Side-chain substitutions in a nanobody designed against a RelE/ParE family toxin

The starting design was a nanobody of 123 residues, modelled against a bacterial type II toxin-antitoxin system toxin of the RelE/ParE family. All structures and binding effects described here were computed, and none was measured.

Target sequence: MRPRHKYEVKIMPHATRSLKKLNRDRELLERIDREIQSLVENPRPQGCKKLRSSKHDNLYRLRVGDWRILYAIEDDKLIVLILEVVRRDSAYIDI

Starting nanobody, numbered sequentially: QVQLQESGGGLVQAGGSLRLSCTASGRTFRIRLMGWFRQAPGKEREFVATVRTSSGSTDYADSVKGRFTISRDNAKNTVYLQMNSLKPEDTAVYYCAASLFNVGSFPESYFYWGQGTQVTVSS

Predicted structure:
């Protein structure tokens, strides 16, 4: 049974810069917004994938069309950190 | 693509009131959250208040609840911060901020910032 705790969403500076570059794509930004807001209630939704990293054990990704949202879950603080928004074919996984 | 312009700062006696204004221009239809942060000398920038552009829902820092009121005029793309019962510890530069997402109180998650307006509360 999932706890009733709500997470706060923090968008990190690298992700804010990436999202600013998408400012002309209104439909994409609205889809990303809906996905980010859904993480408040469930930080591990259907379709998320935990990423393998030798440095971090709390990294995830979520796909939005041709794009991915890279994020970290801080369960003890109830925070989701949006780390990056990149195209699916990008090599930007090491944060 | 969004510019924020604050106004309304100044010098006021403790117990007094001020009203800050912030007008957004540019691609404002994507703004989901507008709000105010403040920074006193030698301190970190701190959350004051936010309002969601669609629902009008508000949130406040505990230190200002009951004294400050944030509101929005949709027709003018303007948010206001009504500051009542001002205290010397409210002295700070007040910054208007806007985000494309509902991110709450984390300043690093705001996309656009004004230049700031000084509020000084004398005892």
């Amino acid at each position: 049974m999932r706890p009733r705790h709500k997470y706060e969403v923090k968008i990190m500076p690298h992700a804010t810069r990436s999202l600013k570059k998408l400012n002309r794509d209104r439909e994409l930004l609205e889809r990303i917004d809906r996905e980010i807001q859904s993480l408040v209630e469930n930080p591990r939704p259907q379709g998320c994938k935990k990423l393998r990293s030798s440095k971090h054990d709390n990294l995830y990704r979520l796909r939005v069309g041709d794009w991915r949202i890279l994020y970290a879950i801080e369960d003890d603080k109830l925070i989701v950190l949006i780390l990056e928004v990149v195209r699916r074919d990008s090599a930007y996984i090491d944060i | 693509q969004v510019q924020l312009q604050e106004s309304g700062g100044g010098l006021v006696q403790a117990g007094g009131s001020l009203r800050l204004s912030c007008t957004a221009s540019g691609r404002t239809f994507r703004i989901r959250l507008m709000g105010w942060f403040r920074q006193a000398p030698g301190k970190e920038r701190e959350f004051v208040a936010t309002v969601r552009t669609s629902s009008g829902s508000t949130d406040y820092a505990d230190s200002v609840k009951g004294r400050f009121t944030i509101s929005r005029d949709n027709a003018k793309n303007t948010v206001y911060l009504q500051m009542n019962s001002l205290k010397p510890e409210d002295t700070a530069v007040y910054y208007c901020a806007a985000s494309l997402f509902n991110v709450g109180s984390f300043p690093e998650s705001y996309f656009y910032w004004g230049q700031g307006t000084q509020v000084t509360v004398s005892s």

The binder's CDR3 lay across a target strand and neighbouring helices. Its F101 sat among target I11, L19, I32, D33 and I36, its F106, E108 and S109 followed the strand, and its F111 and Y112 met target K20. In CDR1, F29 and R30 leaned on target R26, while R32 formed salt bridges with target E30 and D33. Each candidate was compared with its parent sequence, the best design up to that point.

The first candidate, Y112T, had a strongly negative predicted effect. The binder's tyrosine had rested against target K20, and with threonine no reliable complex emerged. A short side chain probably could not replace a ring lying along the lysine's hydrocarbon stem.

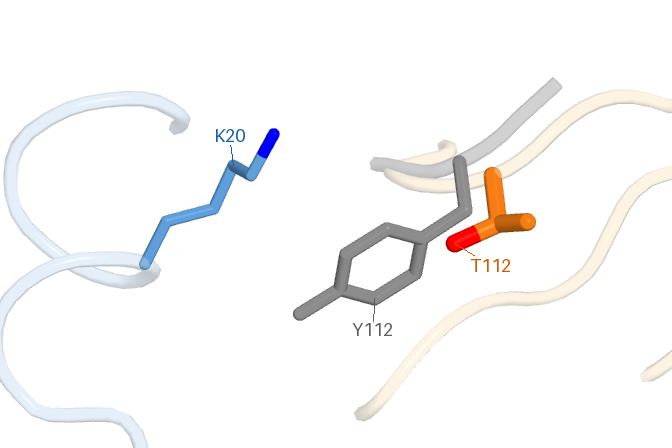
Y112T beside target K20, with the old side chain in gray, the new one in orange and target residues in blue. Only one of the repeated predictions is pictured each time, with dashes for its possible hydrogen bonds; only those that persist from model to model count as bonds in the text.

With F101M and F111H together, computed binding fell sharply. The binder adopted another pose, in which M101 met target L29, E30 and D33, away from I11 and L19. Its H111 lost the phenylalanine's contacts with target T16, L19 and K20, only grazing R26 and E30. Neither substitution could be blamed individually.

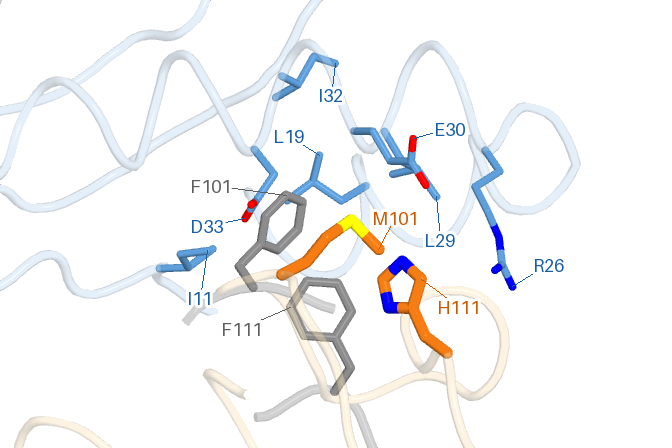
F101M and F111H with target I11, L19, R26, L29, E30, I32 and D33.

F106G was expected to give a weaker binder. The phenylalanine had covered target E8, V9, K10 and I79, whereas glycine made no lasting contact. Small gains elsewhere apparently could not compensate for uncovering this strand surface.

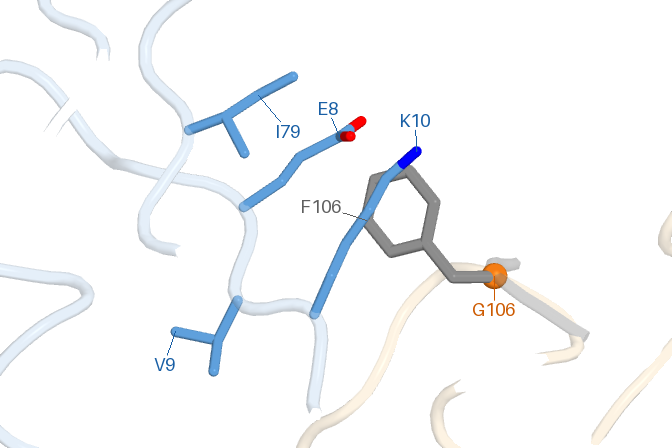
F106G with target E8, V9, K10 and I79.

R30L, in CDR1, was predicted to be harmless but no improvement. The arginine had touched target R26 and L29, and leucine touched N23 and R26. New hydrogen bonds elsewhere may have offset the loss of the salt bridge from binder R32 to target D33. The starting design remained the parent sequence.

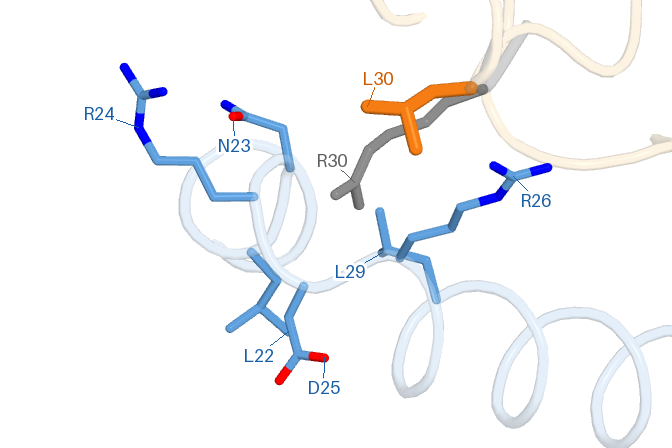
R30L with target N23, R24, R26 and L29.

F106L was predicted to be very harmful. No dependable pose was found, suggesting that a branched aliphatic group could not stand in for the flat ring over target E8, V9, K10 and I79. The contacts did not explain why leucine fared worse than glycine.

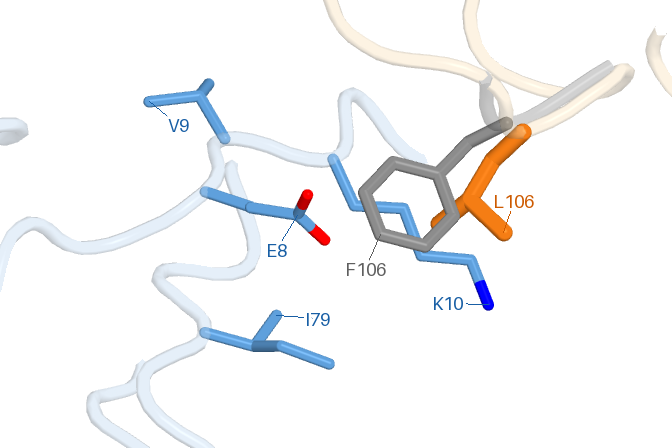
F106L laid onto the parent pose, with target E8, V9, K10 and I79.

Computed binding went down with F111Q. Glutamine kept the contacts with target T16 and K20, including the backbone hydrogen bond to K20, but did not reach L19. Binder E108 also lost its salt bridge with target K10. A flexible amide may have supported the loop less well than a ring.

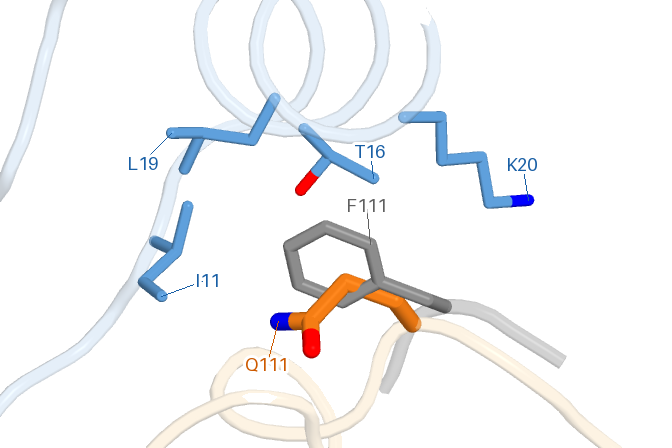
F111Q with target I11, T16, L19 and K20.

L33I combined with F101M had a positive predicted effect and became the parent sequence. Binder position 33, in CDR1, made no persistent target contact before or after. Methionine retained target I11, L19 and D33 but gave up I32 and I36, while binder L100 reached target N23 and binder N102 gained hydrogen bonds to target D33. A flexible side chain may have let the loop settle, although the credit could not be divided between the substitutions.

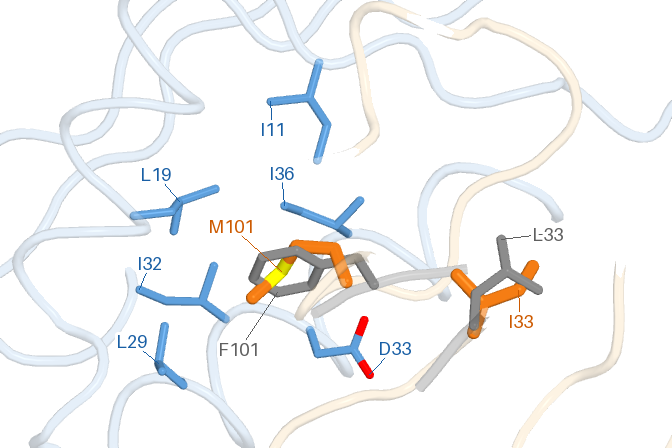
F101M and L33I with target I11, L19, L29, I32, D33 and I36.

F111H alone was predicted to be helpful and was carried forward. Histidine gave up target L19 but kept T16 and K20, and added a hydrogen bond to the T16 backbone. Unlike glutamine, it offered polarity while preserving a ring, which plausibly suited this partly polar site. The same pairing with M101 had fared badly without L33I, a difference the contacts left unexplained.

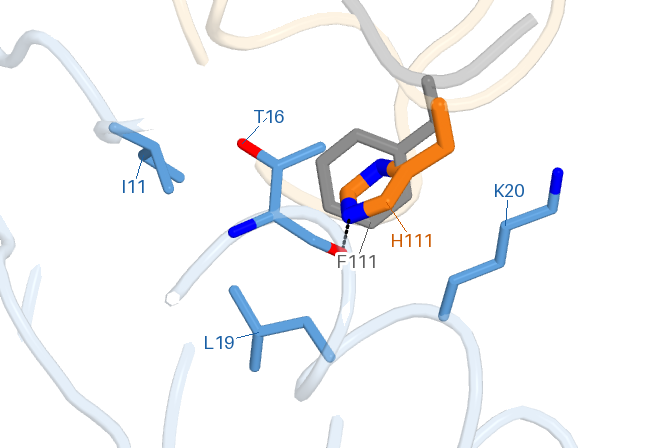
F111H with target I11, T16, L19 and K20.

S105P with S109R was expected to make a far weaker binder, and no credible complex was modelled. Binder S105 had hydrogen-bonded to target E8, and binder S109 to the backbone of target I11. Proline lacks both a hydroxyl and a backbone NH, and arginine is much bulkier than serine, so either could have disrupted the strand contact.

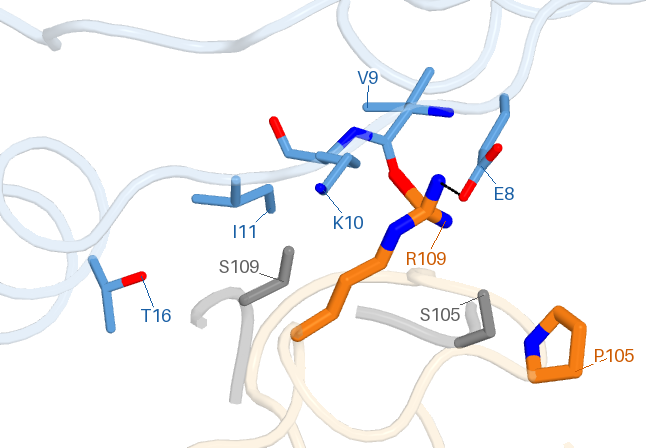
S105P and S109R with target E8, V9, K10, I11 and T16.

The predicted effect of S109I with Y112R was strongly negative, again without a reliable pose. Isoleucine removed the hydroxyl that had faced target I11, and arginine put a positive charge where tyrosine had rested on target K20. Both were plausible causes.

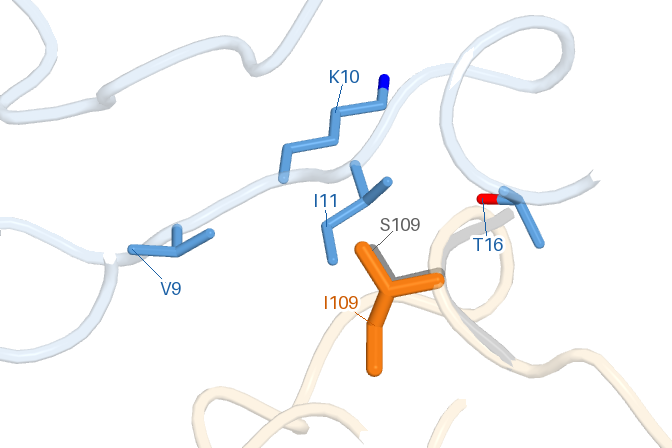
S109I laid onto the parent pose, with target V9, K10, I11 and T16.

Computed binding dropped steeply for R30H with F106D, whose placement was uncertain. In the parent sequence, binder R30 had touched target N23, R24 and R26. Aspartate at binder position 106 replaced a ring with a negative charge beside target E8, a likely liability, though histidine's share was unknown.

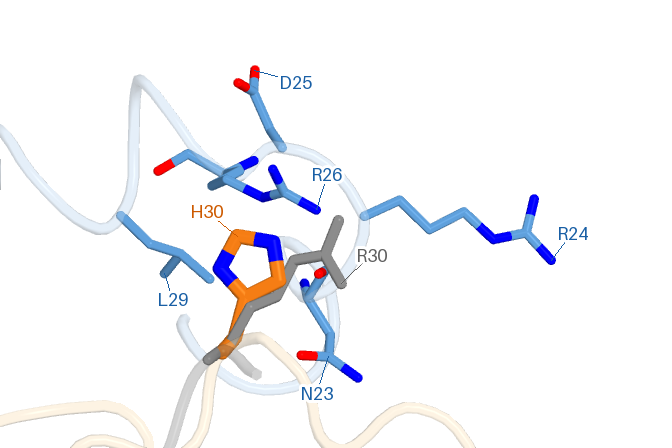
R30H with target N23, R24, R26 and L29.

R30S raised computed binding and became the parent sequence. Arginine had hydrogen-bonded to the target N23 backbone but held its charge near target R26. Serine only brushed this region, while binder R27 and Y112 gained contacts with target N23. Since leucine had also removed the charge without benefit, albeit in an earlier parent, small size probably mattered as well.

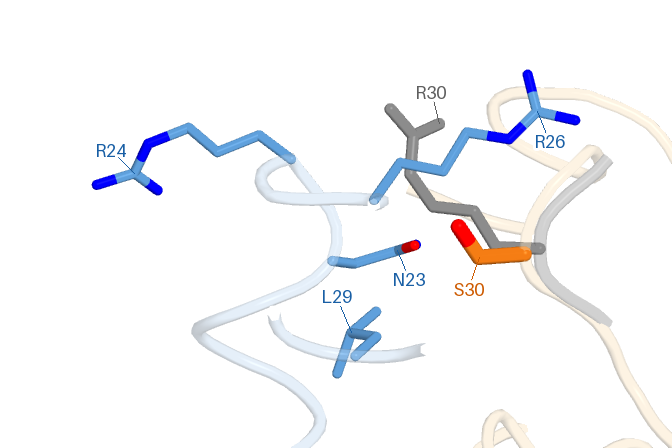
R30S with target N23, R24, R26 and L29.

M101L was predicted to be harmful. Methionine by then reached target I11, L19, L29, I32 and D33, and leucine lost L29 and I32. The shorter, branched side chain seemed to fill this hydrophobic site less completely.

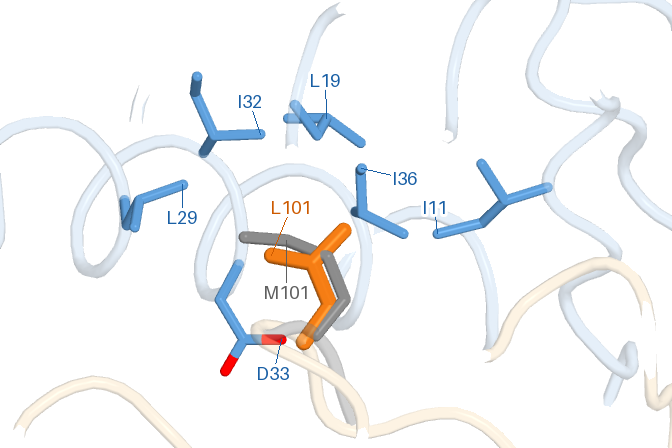
M101L with target I11, L19, L29, I32, D33 and I36.

F106Y left computed binding essentially unchanged and was not retained. Tyrosine stayed against target E8 and K10 but lost I79. Alongside the glycine and leucine results, this suggested that the aromatic ring was the useful feature, with the hydroxyl adding no net benefit.

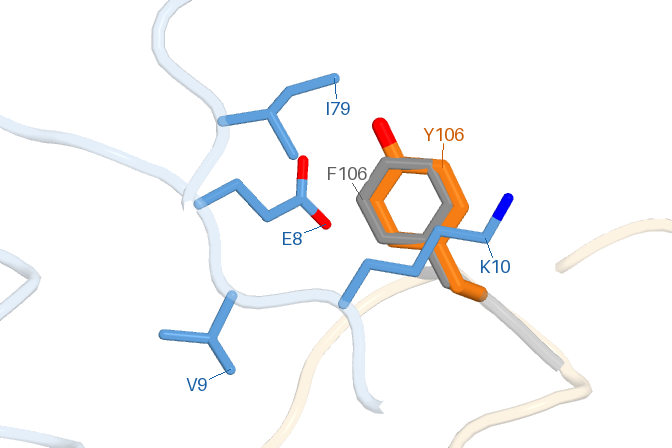
F106Y with target E8, V9, K10 and I79.

S109R by itself had a large negative predicted effect and yielded no trustworthy pose. Serine's close hydrogen bond to the target I11 backbone probably left little room for a long side chain, particularly a positive one near target K10. This agreed with both earlier candidates that replaced this serine.

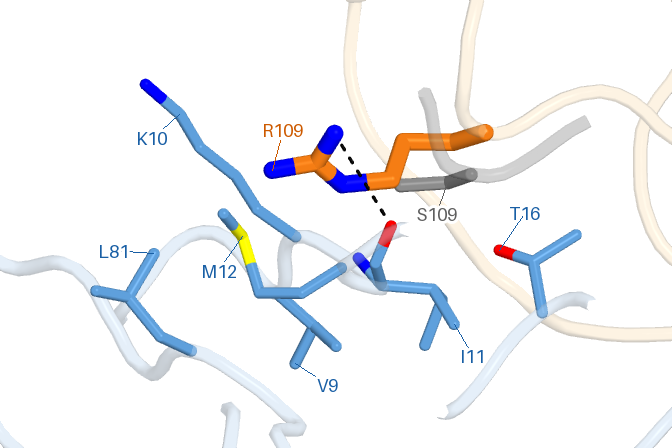
S109R with target V9, K10, I11, M12, T16 and L81.

N102D with G104L was expected to be a much weaker binder. Asparagine had hydrogen-bonded to target D33 and Q37, whereas aspartate lost the Q37 bond and brought like charge near D33. The pose shifted, with leucine against target D33 where glycine had skimmed E8. Repulsion, added bulk or both may have been responsible.

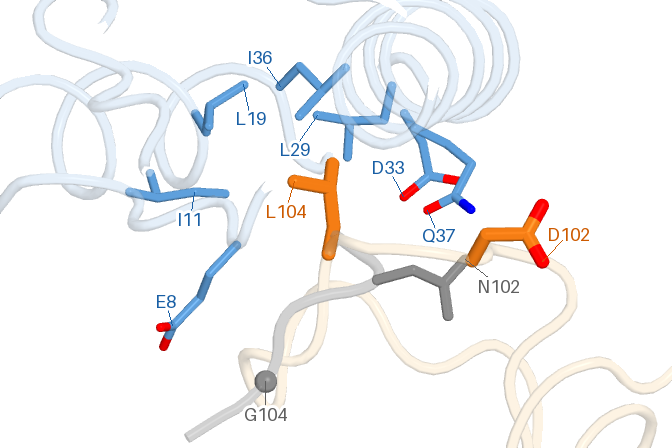
N102D and G104L with target E8, D33, I36 and Q37.

L100R was predicted to be severely harmful. Leucine had nestled against target N23 and L29, but arginine made only glancing contact with target D33 in an altered pose. A long, charged side chain appeared ill suited to that partly hydrophobic spot.

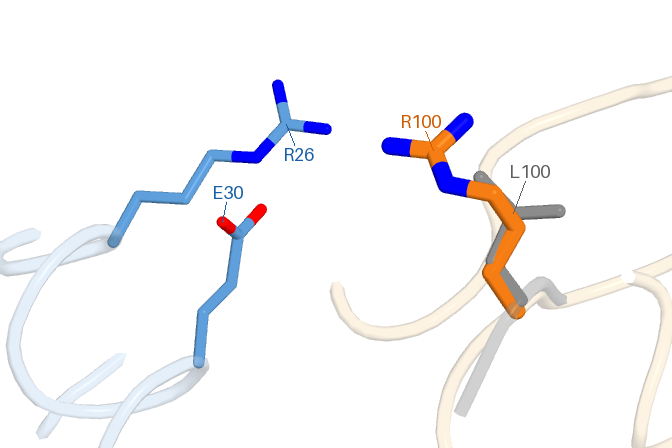
L100R, with the parent binder laid onto the new pose, beside target R26 and E30.

The best design overall carried R30S, L33I, F101M and F111H. It had a confidently modelled interface and was expected to be a far stronger binder than the starting design.

Final nanobody: QVQLQESGGGLVQAGGSLRLSCTASGRTFSIRIMGWFRQAPGKEREFVATVRTSSGSTDYADSVKGRFTISRDNAKNTVYLQMNSLKPEDTAVYYCAASLMNVGSFPESYHYWGQGTQVTVSS

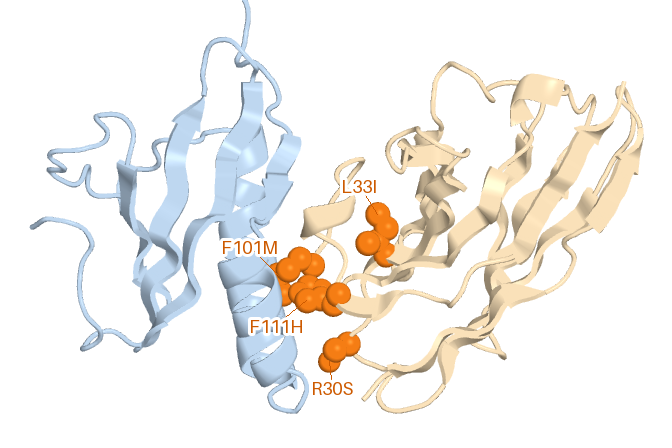
The final complex, with the target in pale blue, the binder in pale orange and side chains differing from the start as orange spheres.

For this target, the predictions favored an interface carried mainly by CDR3. In the helical region they favored leucine at binder position 100 and a far-reaching hydrophobic side chain at 101, with methionine accompanied by isoleucine at 33. Along the strand they favored an aromatic ring at 106 and serine at 109. Near target T16 and K20 they favored histidine at 111 and tyrosine at 112, and near target R26 a small, neutral residue at 30. The binder's N102, G104 and S105 seemed worth preserving, although they were changed only in pairs. The substitutions to avoid, by these predictions, were those that removed the rings at 106, 111 or 112, enlarged position 109, put arginine at 100 or, less certainly, set acidic groups beside target E8 and D33.